Scientist: The target is a dATP/dGTP diphosphohydrolase N-terminal domain-containing protein.

Target sequence: MSLVFAGSYSEITPDQYATPEASLEGRKVGKLPMNLVVEGFPRLKRELARMMQWAAEVKGYLPHDWKKMTVEQFKEAQHRHESKRLLDGPLDDESNLMHLVHEAFNAMAAAEVALTEEAGPR

Starting nanobody, numbered sequentially along the chain: QLQLVESGGGLVQAGGSMRLSCAASGSISIDLMGWHRQAPGKQRELVAAIFIDSTNYDDSVKGRFTISRDNTKNTVYLQMNSLKVEDTAVYYCARNEGGFPSGKYYWGQGTQVTVSS

Modelled complex:
């Protein structure tokens, strides 16, 4: 997959097999609980979407600009928003979004870029 | 305020090399600096970025282009090797002091790079 469904085949895949696969009861233990991530942050995800809209419509960024920036720059930006939150209050005066939302984005972007640079299996 | 002036562009044959320079009127030592390019009919895209000693590149130029900086001259460089016709574009130096998306780019006027086959 990536993608699933895939409801009819050609996948198949196939089919075949059968197999003599022994029952795999309990084997679900290794499956990552993606739903906890997808469902766990609904309010934050909405605010991140507002940030992306602001970035495109007001600041003029293109969708891929941030992916070519650096881990260290994102960490520096994260620290700047933290400082402003502690000194000046909870909302960023340009975006009108919480500094905590900016901090979260910058942490996520730093991690995404770092993971991309490693290029290895996780 | 801060002015950025690019130089070093021109005409070069495919396979050749070229070095672009971006002179800043003030310190750039703690800023995110980058090179963007815009080919005819396409959107501007970031191709290389440097923050302090950390760098990143678009996949299409990785291994061929190198961004570097000389803080004593307030200058950023883009060394472009193994140039391809697809690298033909106007190249812009950019400064971003707040990061995505809070920061704003400050742009130079651009320098044309034309790669002929």
């Amino acid at each position: 997959m990536s993608l699933v469904f895939a409801g009819s085949y050609s996948e198949i895949t196939p089919d075949q097999y059968a197999t003599p696969e022994a029952s795999l009861e309990g084997r679900k233990v290794g499956k990552l609980p993606m739903n906890l991530v997808v469902e766990g942050f609904p309010r934050l995800k909405r605010e991140l979407a507002r940030m992306m809209q602001w970035a495109a419509e007001v600041k003029g960024y293109l969708p891929h600009d941030w992916k070519k920036m650096t881990v260290e720059q994102f960490k520096e930006a994260q620290h700047r928003h933290e400082s402003k939150r502690l000194l000046d209050g909870p909302l960023d005066d340009e975006s009108n979004l919480m500094h905590l939302v900016h901090e979260a984005f910058n942490a996520m972007a730093a991690a995404e870029v770092a993971l991309t640079e490693e290029a290895g299996p996780r | 305020q801060l002015q950025l002036v690019e130089s070093g562009g021109g005409l070069v044959q495919a396979g050749g090399s070229m070095r672009l320079s971006c002179a800043a009127s003030g310190s750039i030592s703690i800023d995110l600096m980058g090179w963007h390019r815009q080919a005819p009919g396409k959107q501007r895209e970031l191709v290389a970025a440097i923050f302090i000693d950390s760098t990143n590149y678009d996949d299409s130029v990785k291994g061929r282009f190198t961004i570097s900086r000389d803080n004593t001259k307030n200058t950023v460089y883009l060394q472009m090797n193994s140039l391809k016709v697809e690298d033909t574009a106007v190249y812009y130096c950019a400064r971003n002091e707040g990061g995505f998306p809070s920061g704003k780019y400050y742009w130079g006027q651009g320098t044309q790079v034309t790669v002929s086959s």

Colleague: Every structure and binding effect here is computed, not measured.

Scientist: How would you characterise the outcome of Phe100Arg in the binder?

Colleague: Greatly impaired predicted binding. Phe100, in CDR3, nestles among the target's Met52, Ala55, Tyr61, Trp66, Met69 and Phe105. Arginine yields no reliable pose, probably because burying a charge in this hydrophobic pocket is costly.

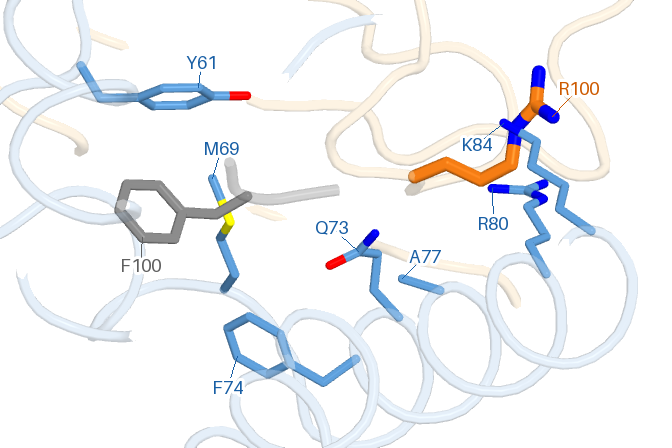
Phe100Arg overlaid on the earlier pose, with the old side chain gray, the new one orange, and target residues including Tyr61, Met69 and Arg80 blue. Only one of the repeated predictions is pictured each time, with dashes for its possible hydrogen bonds; the text counts only contacts that most of the models share.

Scientist: If the binder carried Ser54Thr, would binding get stronger?

Colleague: No, it is predicted to stay about the same. Both CDR2 side chains touch the target's Thr70 and Glu72, and the hydrogen bond moves from Glu72 to Thr70, apparently an even trade. The starting design remains the incumbent.

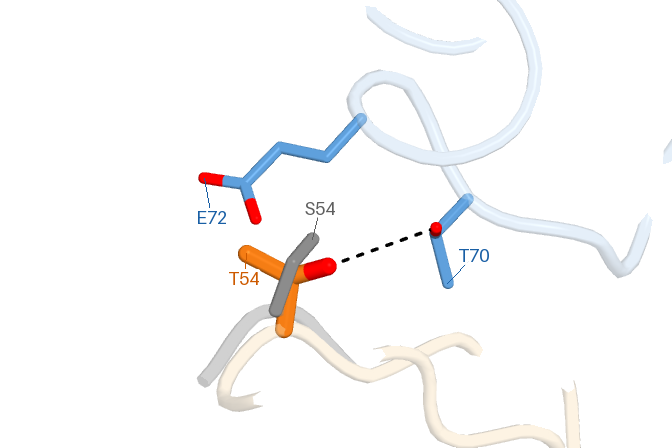
Ser54Thr beside target Thr70 and Glu72.

Scientist: Would Asn56Ser disrupt binding?

Colleague: Yes, severely, by prediction. Asn56, in CDR2, hydrogen-bonds to the target backbone at Lys67 and Met69 and rests against Lys68. The variant cannot be placed confidently; serine may be too short to make those bonds.

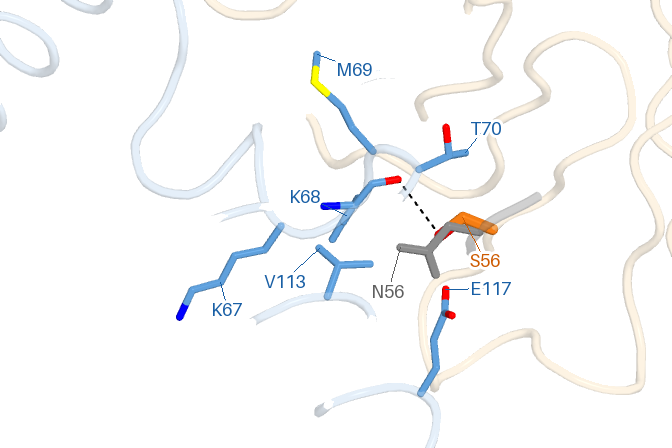
Asn56Ser near target Lys67, Lys68 and Met69.

Scientist: What impact does Ser102Tyr have on binding strength?

Colleague: Predicted strength decreases. Ser102, in CDR3, hydrogen-bonds to the target's His81 and, through backbone, Lys59. Tyrosine leaves the pose uncertain, perhaps because its ring is too bulky here.

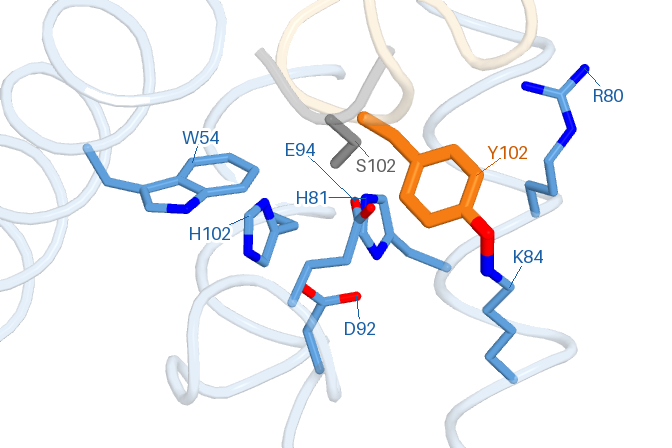
Ser102Tyr near target Trp54, Arg80 and His81.

Scientist: Characterise the outcome of Phe51Arg.

Colleague: Impaired binding is expected. Phe51, in CDR2, lies across the target's Thr70, Glu72, Gln73 and Glu76. Arginine finds no convincing pose despite the nearby glutamates, suggesting that the ring's packing matters more than complementary charge.

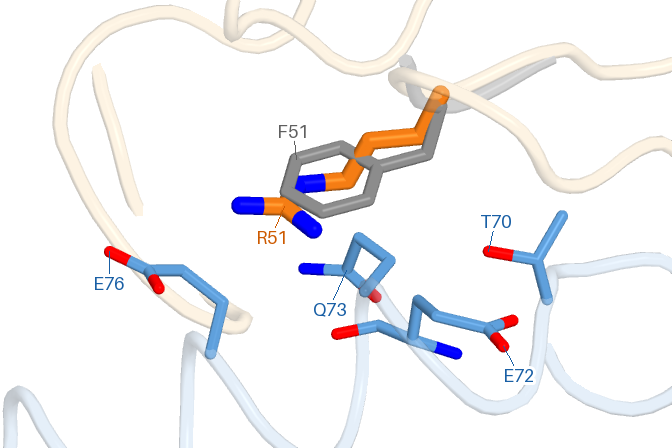
Phe51Arg overlaid on the earlier pose, by target Thr70, Glu72, Gln73 and Glu76.

Scientist: Would Asn56Trp make binding stronger?

Colleague: No, computed binding is about level, so the incumbent stays. The binder shifts, and tryptophan meets the target's Gly60 and Leu62 in place of asparagine's backbone bonds. Binder Leu32 and Leu46 leave their old partners for target Lys59, with Leu32 also reaching Tyr61. This different arrangement may compensate in a way serine cannot.

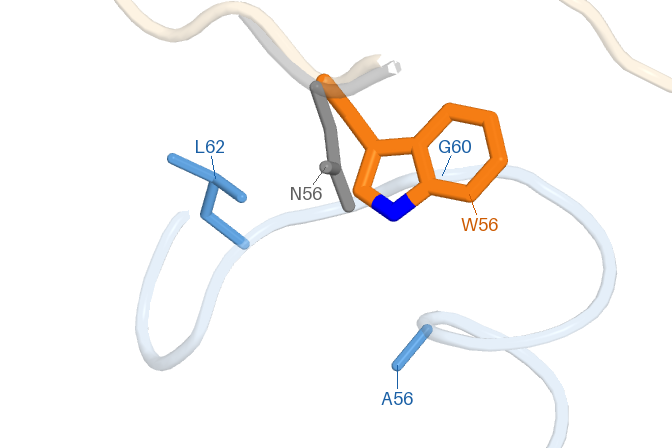
Asn56Trp with the old binder overlaid on the new pose, by target Gly60 and Leu62.

Scientist: Would Ile52Asn disrupt binding?

Colleague: No, it enhances predicted binding and becomes the incumbent. Ile52, in CDR2, has no consistent target contact, whereas asparagine touches and hydrogen-bonds to target Glu72. Binder Gly98 also gains a backbone bond to target Gln73, while binder Ser54 loses its Glu72 bond and Pro101 its contact with target Tyr61. A polar amide plausibly suits the acidic neighbour better.

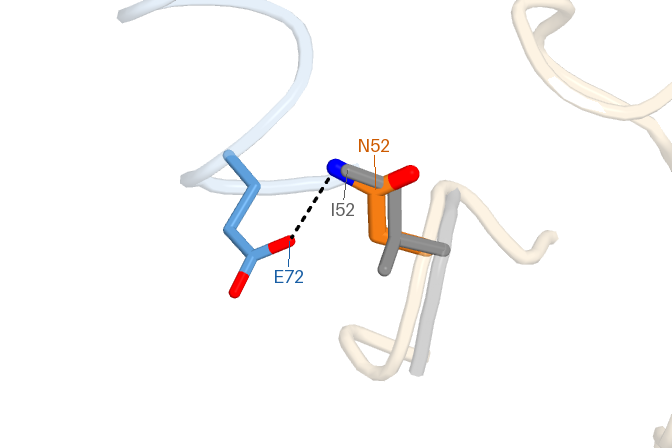
Ile52Asn beside target Glu72.

Scientist: With that carried forward, what is the impact of Asn96Phe?

Colleague: Modelled binding strength decreases. This CDR3 residue trades its hydrogen bond to target Tyr61 for packing against Tyr61 and Met69. Some contacts appear elsewhere, but backbone bonds vanish from binder Gly98, Ser102 and Gly103, so the ring may distort the loop.

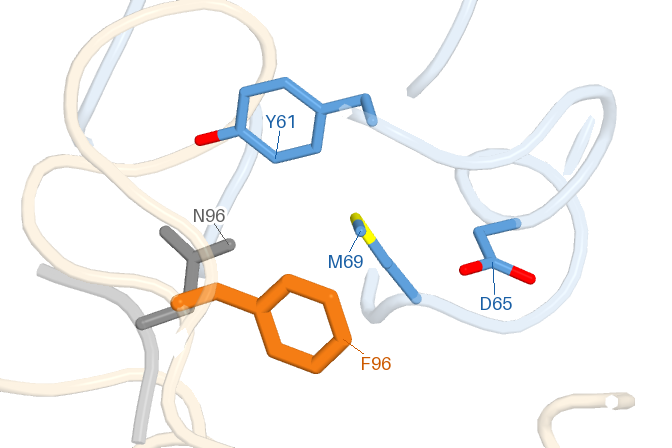
Asn96Phe near target Tyr61, Asp65 and Met69.

Scientist: How does the round with Tyr105Leu turn out?

Colleague: Binding is predicted to suffer. Leucine still touches target Tyr61, as the CDR3 tyrosine does. Although binder Leu46 and Ser54 gain contacts, Gly98, Gly99 and Ser102 lose backbone bonds to the target. The aromatic ring may help seat the loop.

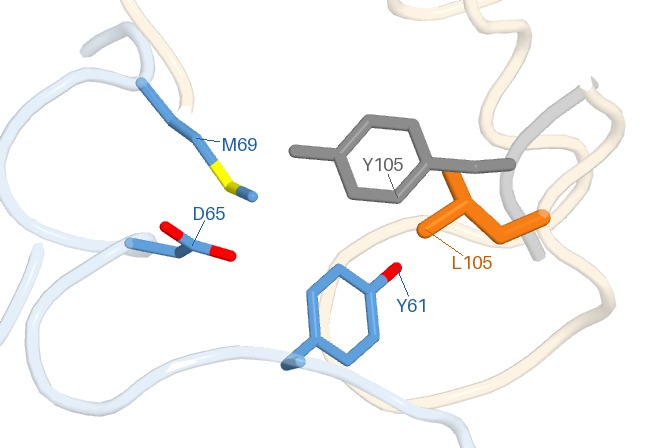
Tyr105Leu near target Tyr61, Asp65 and Met69.

Scientist: If the binder carried Tyr105Glu, would it bind more strongly?

Colleague: No, it is expected to weaken instead. Packing against target Tyr61 gives way to a salt bridge with Lys59, close to the target's similarly charged Glu94. The binder shifts, and its Leu32 and Leu46 lose their previous contacts. The ion pair seems a poor substitute for the ring.

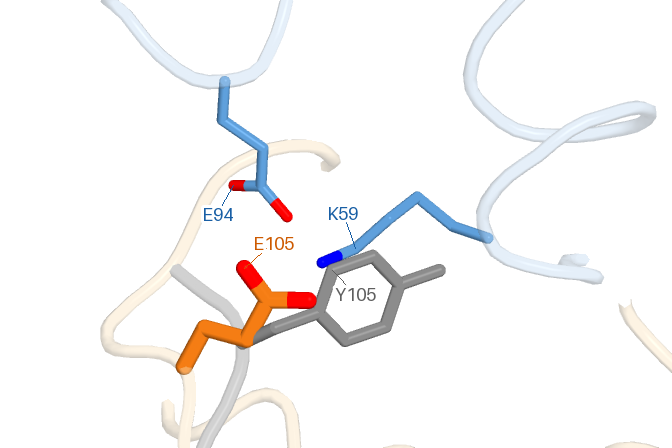
Tyr105Glu with the old binder overlaid on the new pose, by target Lys59 and Glu94.

Scientist: Would Ser102Asp disrupt binding?

Colleague: No, predicted binding improves, and the mutation joins Ile52Asn in the incumbent. Going into this round, Ser102 has only its backbone bond to target Lys59. Aspartate keeps that, forms a salt bridge with target Arg80, and both touches and hydrogen-bonds to His81. A compact acid appears to fit this basic patch where tyrosine does not.

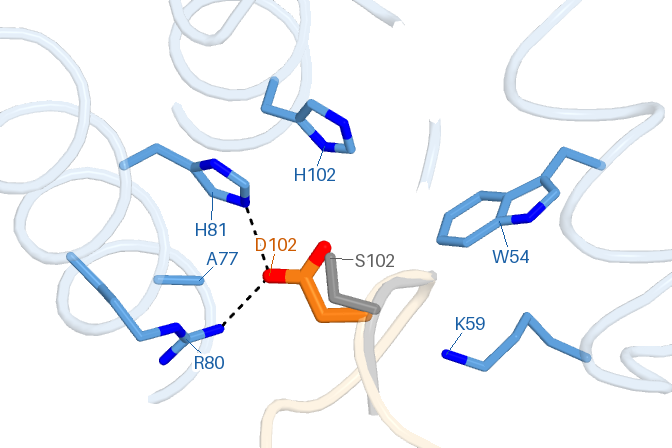
Ser102Asp among target Lys59, Arg80 and His81.

Scientist: Identify the impact of Asn96Glu.

Colleague: Computed binding strength falls sharply. Glutamate still hydrogen-bonds to target Tyr61 and adds packing and a Lys59 salt bridge, but it approaches target Glu94. The pose moves, pulling binder Leu32 off target Met69 and Gln73, and Leu46 off Lys68. As with phenylalanine, extra size may be the trouble, here compounded by repulsion.

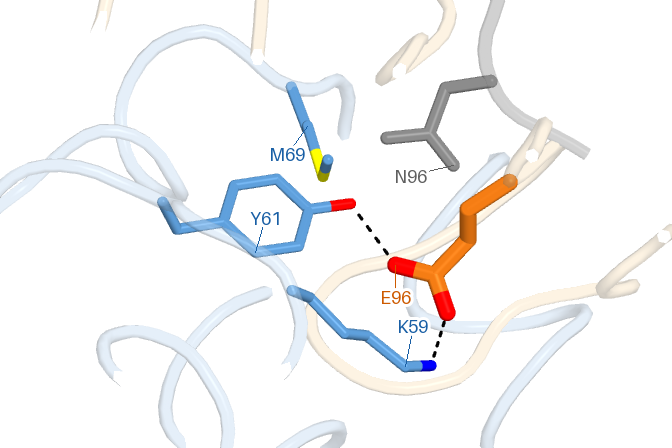
Asn96Glu near target Lys59, Tyr61 and Met69.

Scientist: How would you characterise Gly103Met?

Colleague: Heavily impaired binding, in the prediction. Gly103, in CDR3, makes a backbone hydrogen bond to target Tyr61, and with methionine no trustworthy pose emerges. The loop may lack room for the side chain or need a conformation that glycine adopts easily.

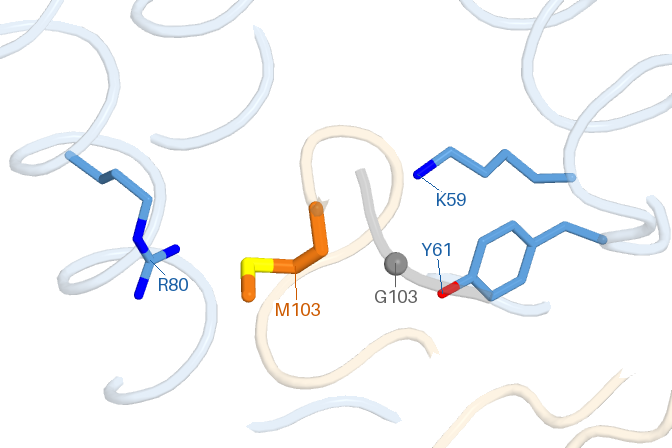
Gly103Met near target Lys59, Tyr61 and Arg80.

Scientist: Would binding get stronger with Gly98Val?

Colleague: No, it is predicted to become far weaker. Gly98, also in CDR3, makes backbone bonds to target Gln73 and Arg80. Valine keeps the Arg80 bond and leans against that residue, but loses Gln73. So modest a change hardly explains the drop; the branched side chain might strain the loop.

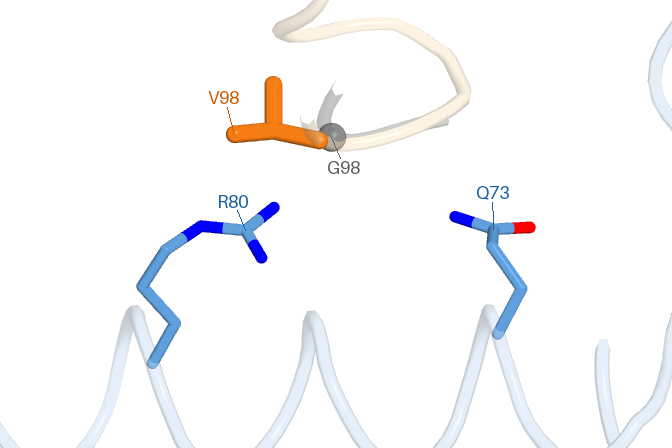
Gly98Val beside target Gln73 and Arg80.

Scientist: Would Phe100Tyr disrupt binding?

Colleague: No, it enhances modelled binding and enters the incumbent. Tyrosine keeps the ring's pocket contacts except target Met52. Elsewhere, binder Gln43 reaches target Leu62, Leu46 gains a backbone bond to target Lys68, and Ser54 touches target Glu72. The hydroxyl shows no hydrogen bond, so the benefit may come from subtle reseating.

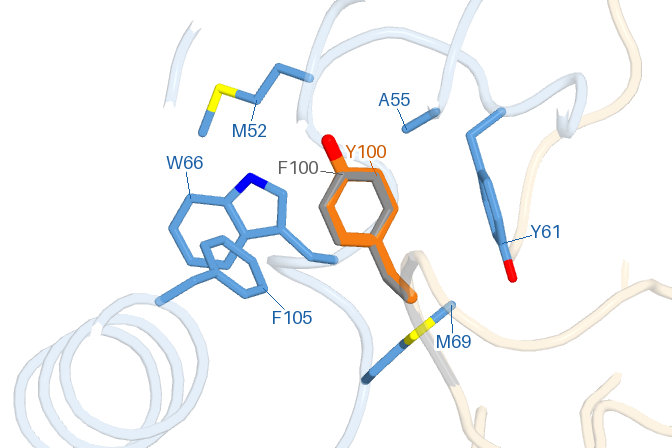
Phe100Tyr among target Met52, Ala55, Tyr61, Trp66, Met69 and Phe105.

Scientist: What does Asp102Gly do to binding strength?

Colleague: Predicted strength decreases, so aspartate stays. Glycine retains the backbone bond to target Lys59 but gives up the Arg80 salt bridge and the His81 contacts, supporting the idea that the acidic side chain itself contributes.

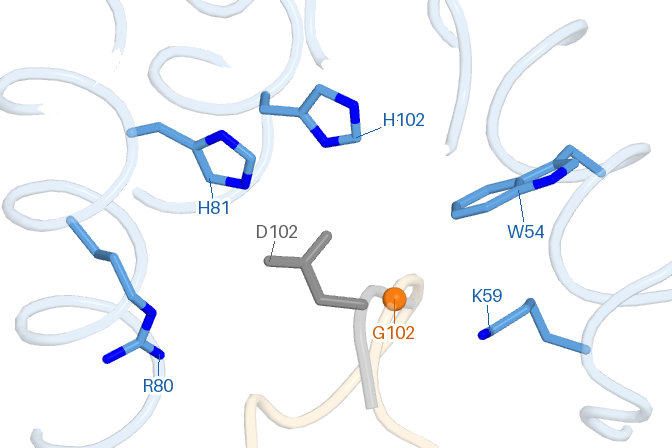
Asp102Gly near target Lys59, Arg80 and His81.

Scientist: Which design is best overall?

Colleague: Ile52Asn + Ser102Asp + Phe100Tyr. It is predicted to bind far better than the start, with a confidently modelled interface.

Its sequence: QLQLVESGGGLVQAGGSMRLSCAASGSISIDLMGWHRQAPGKQRELVAAIFNDSTNYDDSVKGRFTISRDNTKNTVYLQMNSLKVEDTAVYYCARNEGGYPDGKYYWGQGTQVTVSS

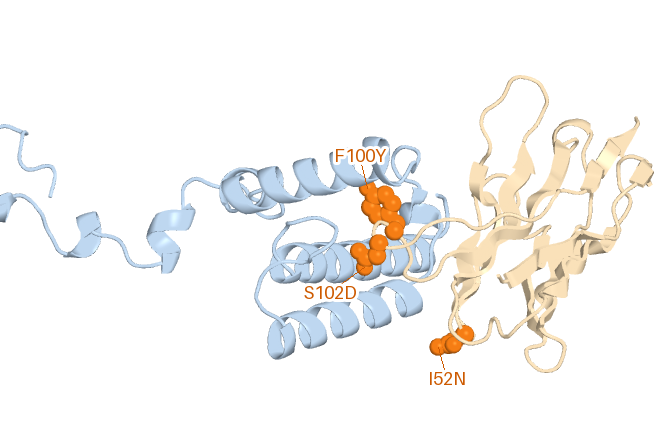
The final complex, with the target pale blue, the binder pale orange and the mutated side chains as orange spheres.

Scientist: So what does this target want from a binder?

Colleague: In CDR3, the predictions favor an aromatic at 100, preferably tyrosine, for the hydrophobic pocket, and aspartate at 102 facing target Arg80 and His81. They favor keeping binder Asn96 and Tyr105 against target Tyr61, and glycines at 98 and 103, where the backbone does the bonding. In CDR2, they favor Phe51 for packing, Asn52 for target Glu72, and Asn56 for the target backbone, although tryptophan there scores similarly in another pose. Position 54 accepts serine or threonine.

They argue against arginine at binder positions 51 or 100, serine at 56, larger residues at 96, 98 or 103, tyrosine or glycine at 102, and losing the ring at 105. A salt bridge alone is no guarantee: glutamate at 96 or 105 pairs with target Lys59, but sits near target Glu94, shifts the binder and lowers predicted binding.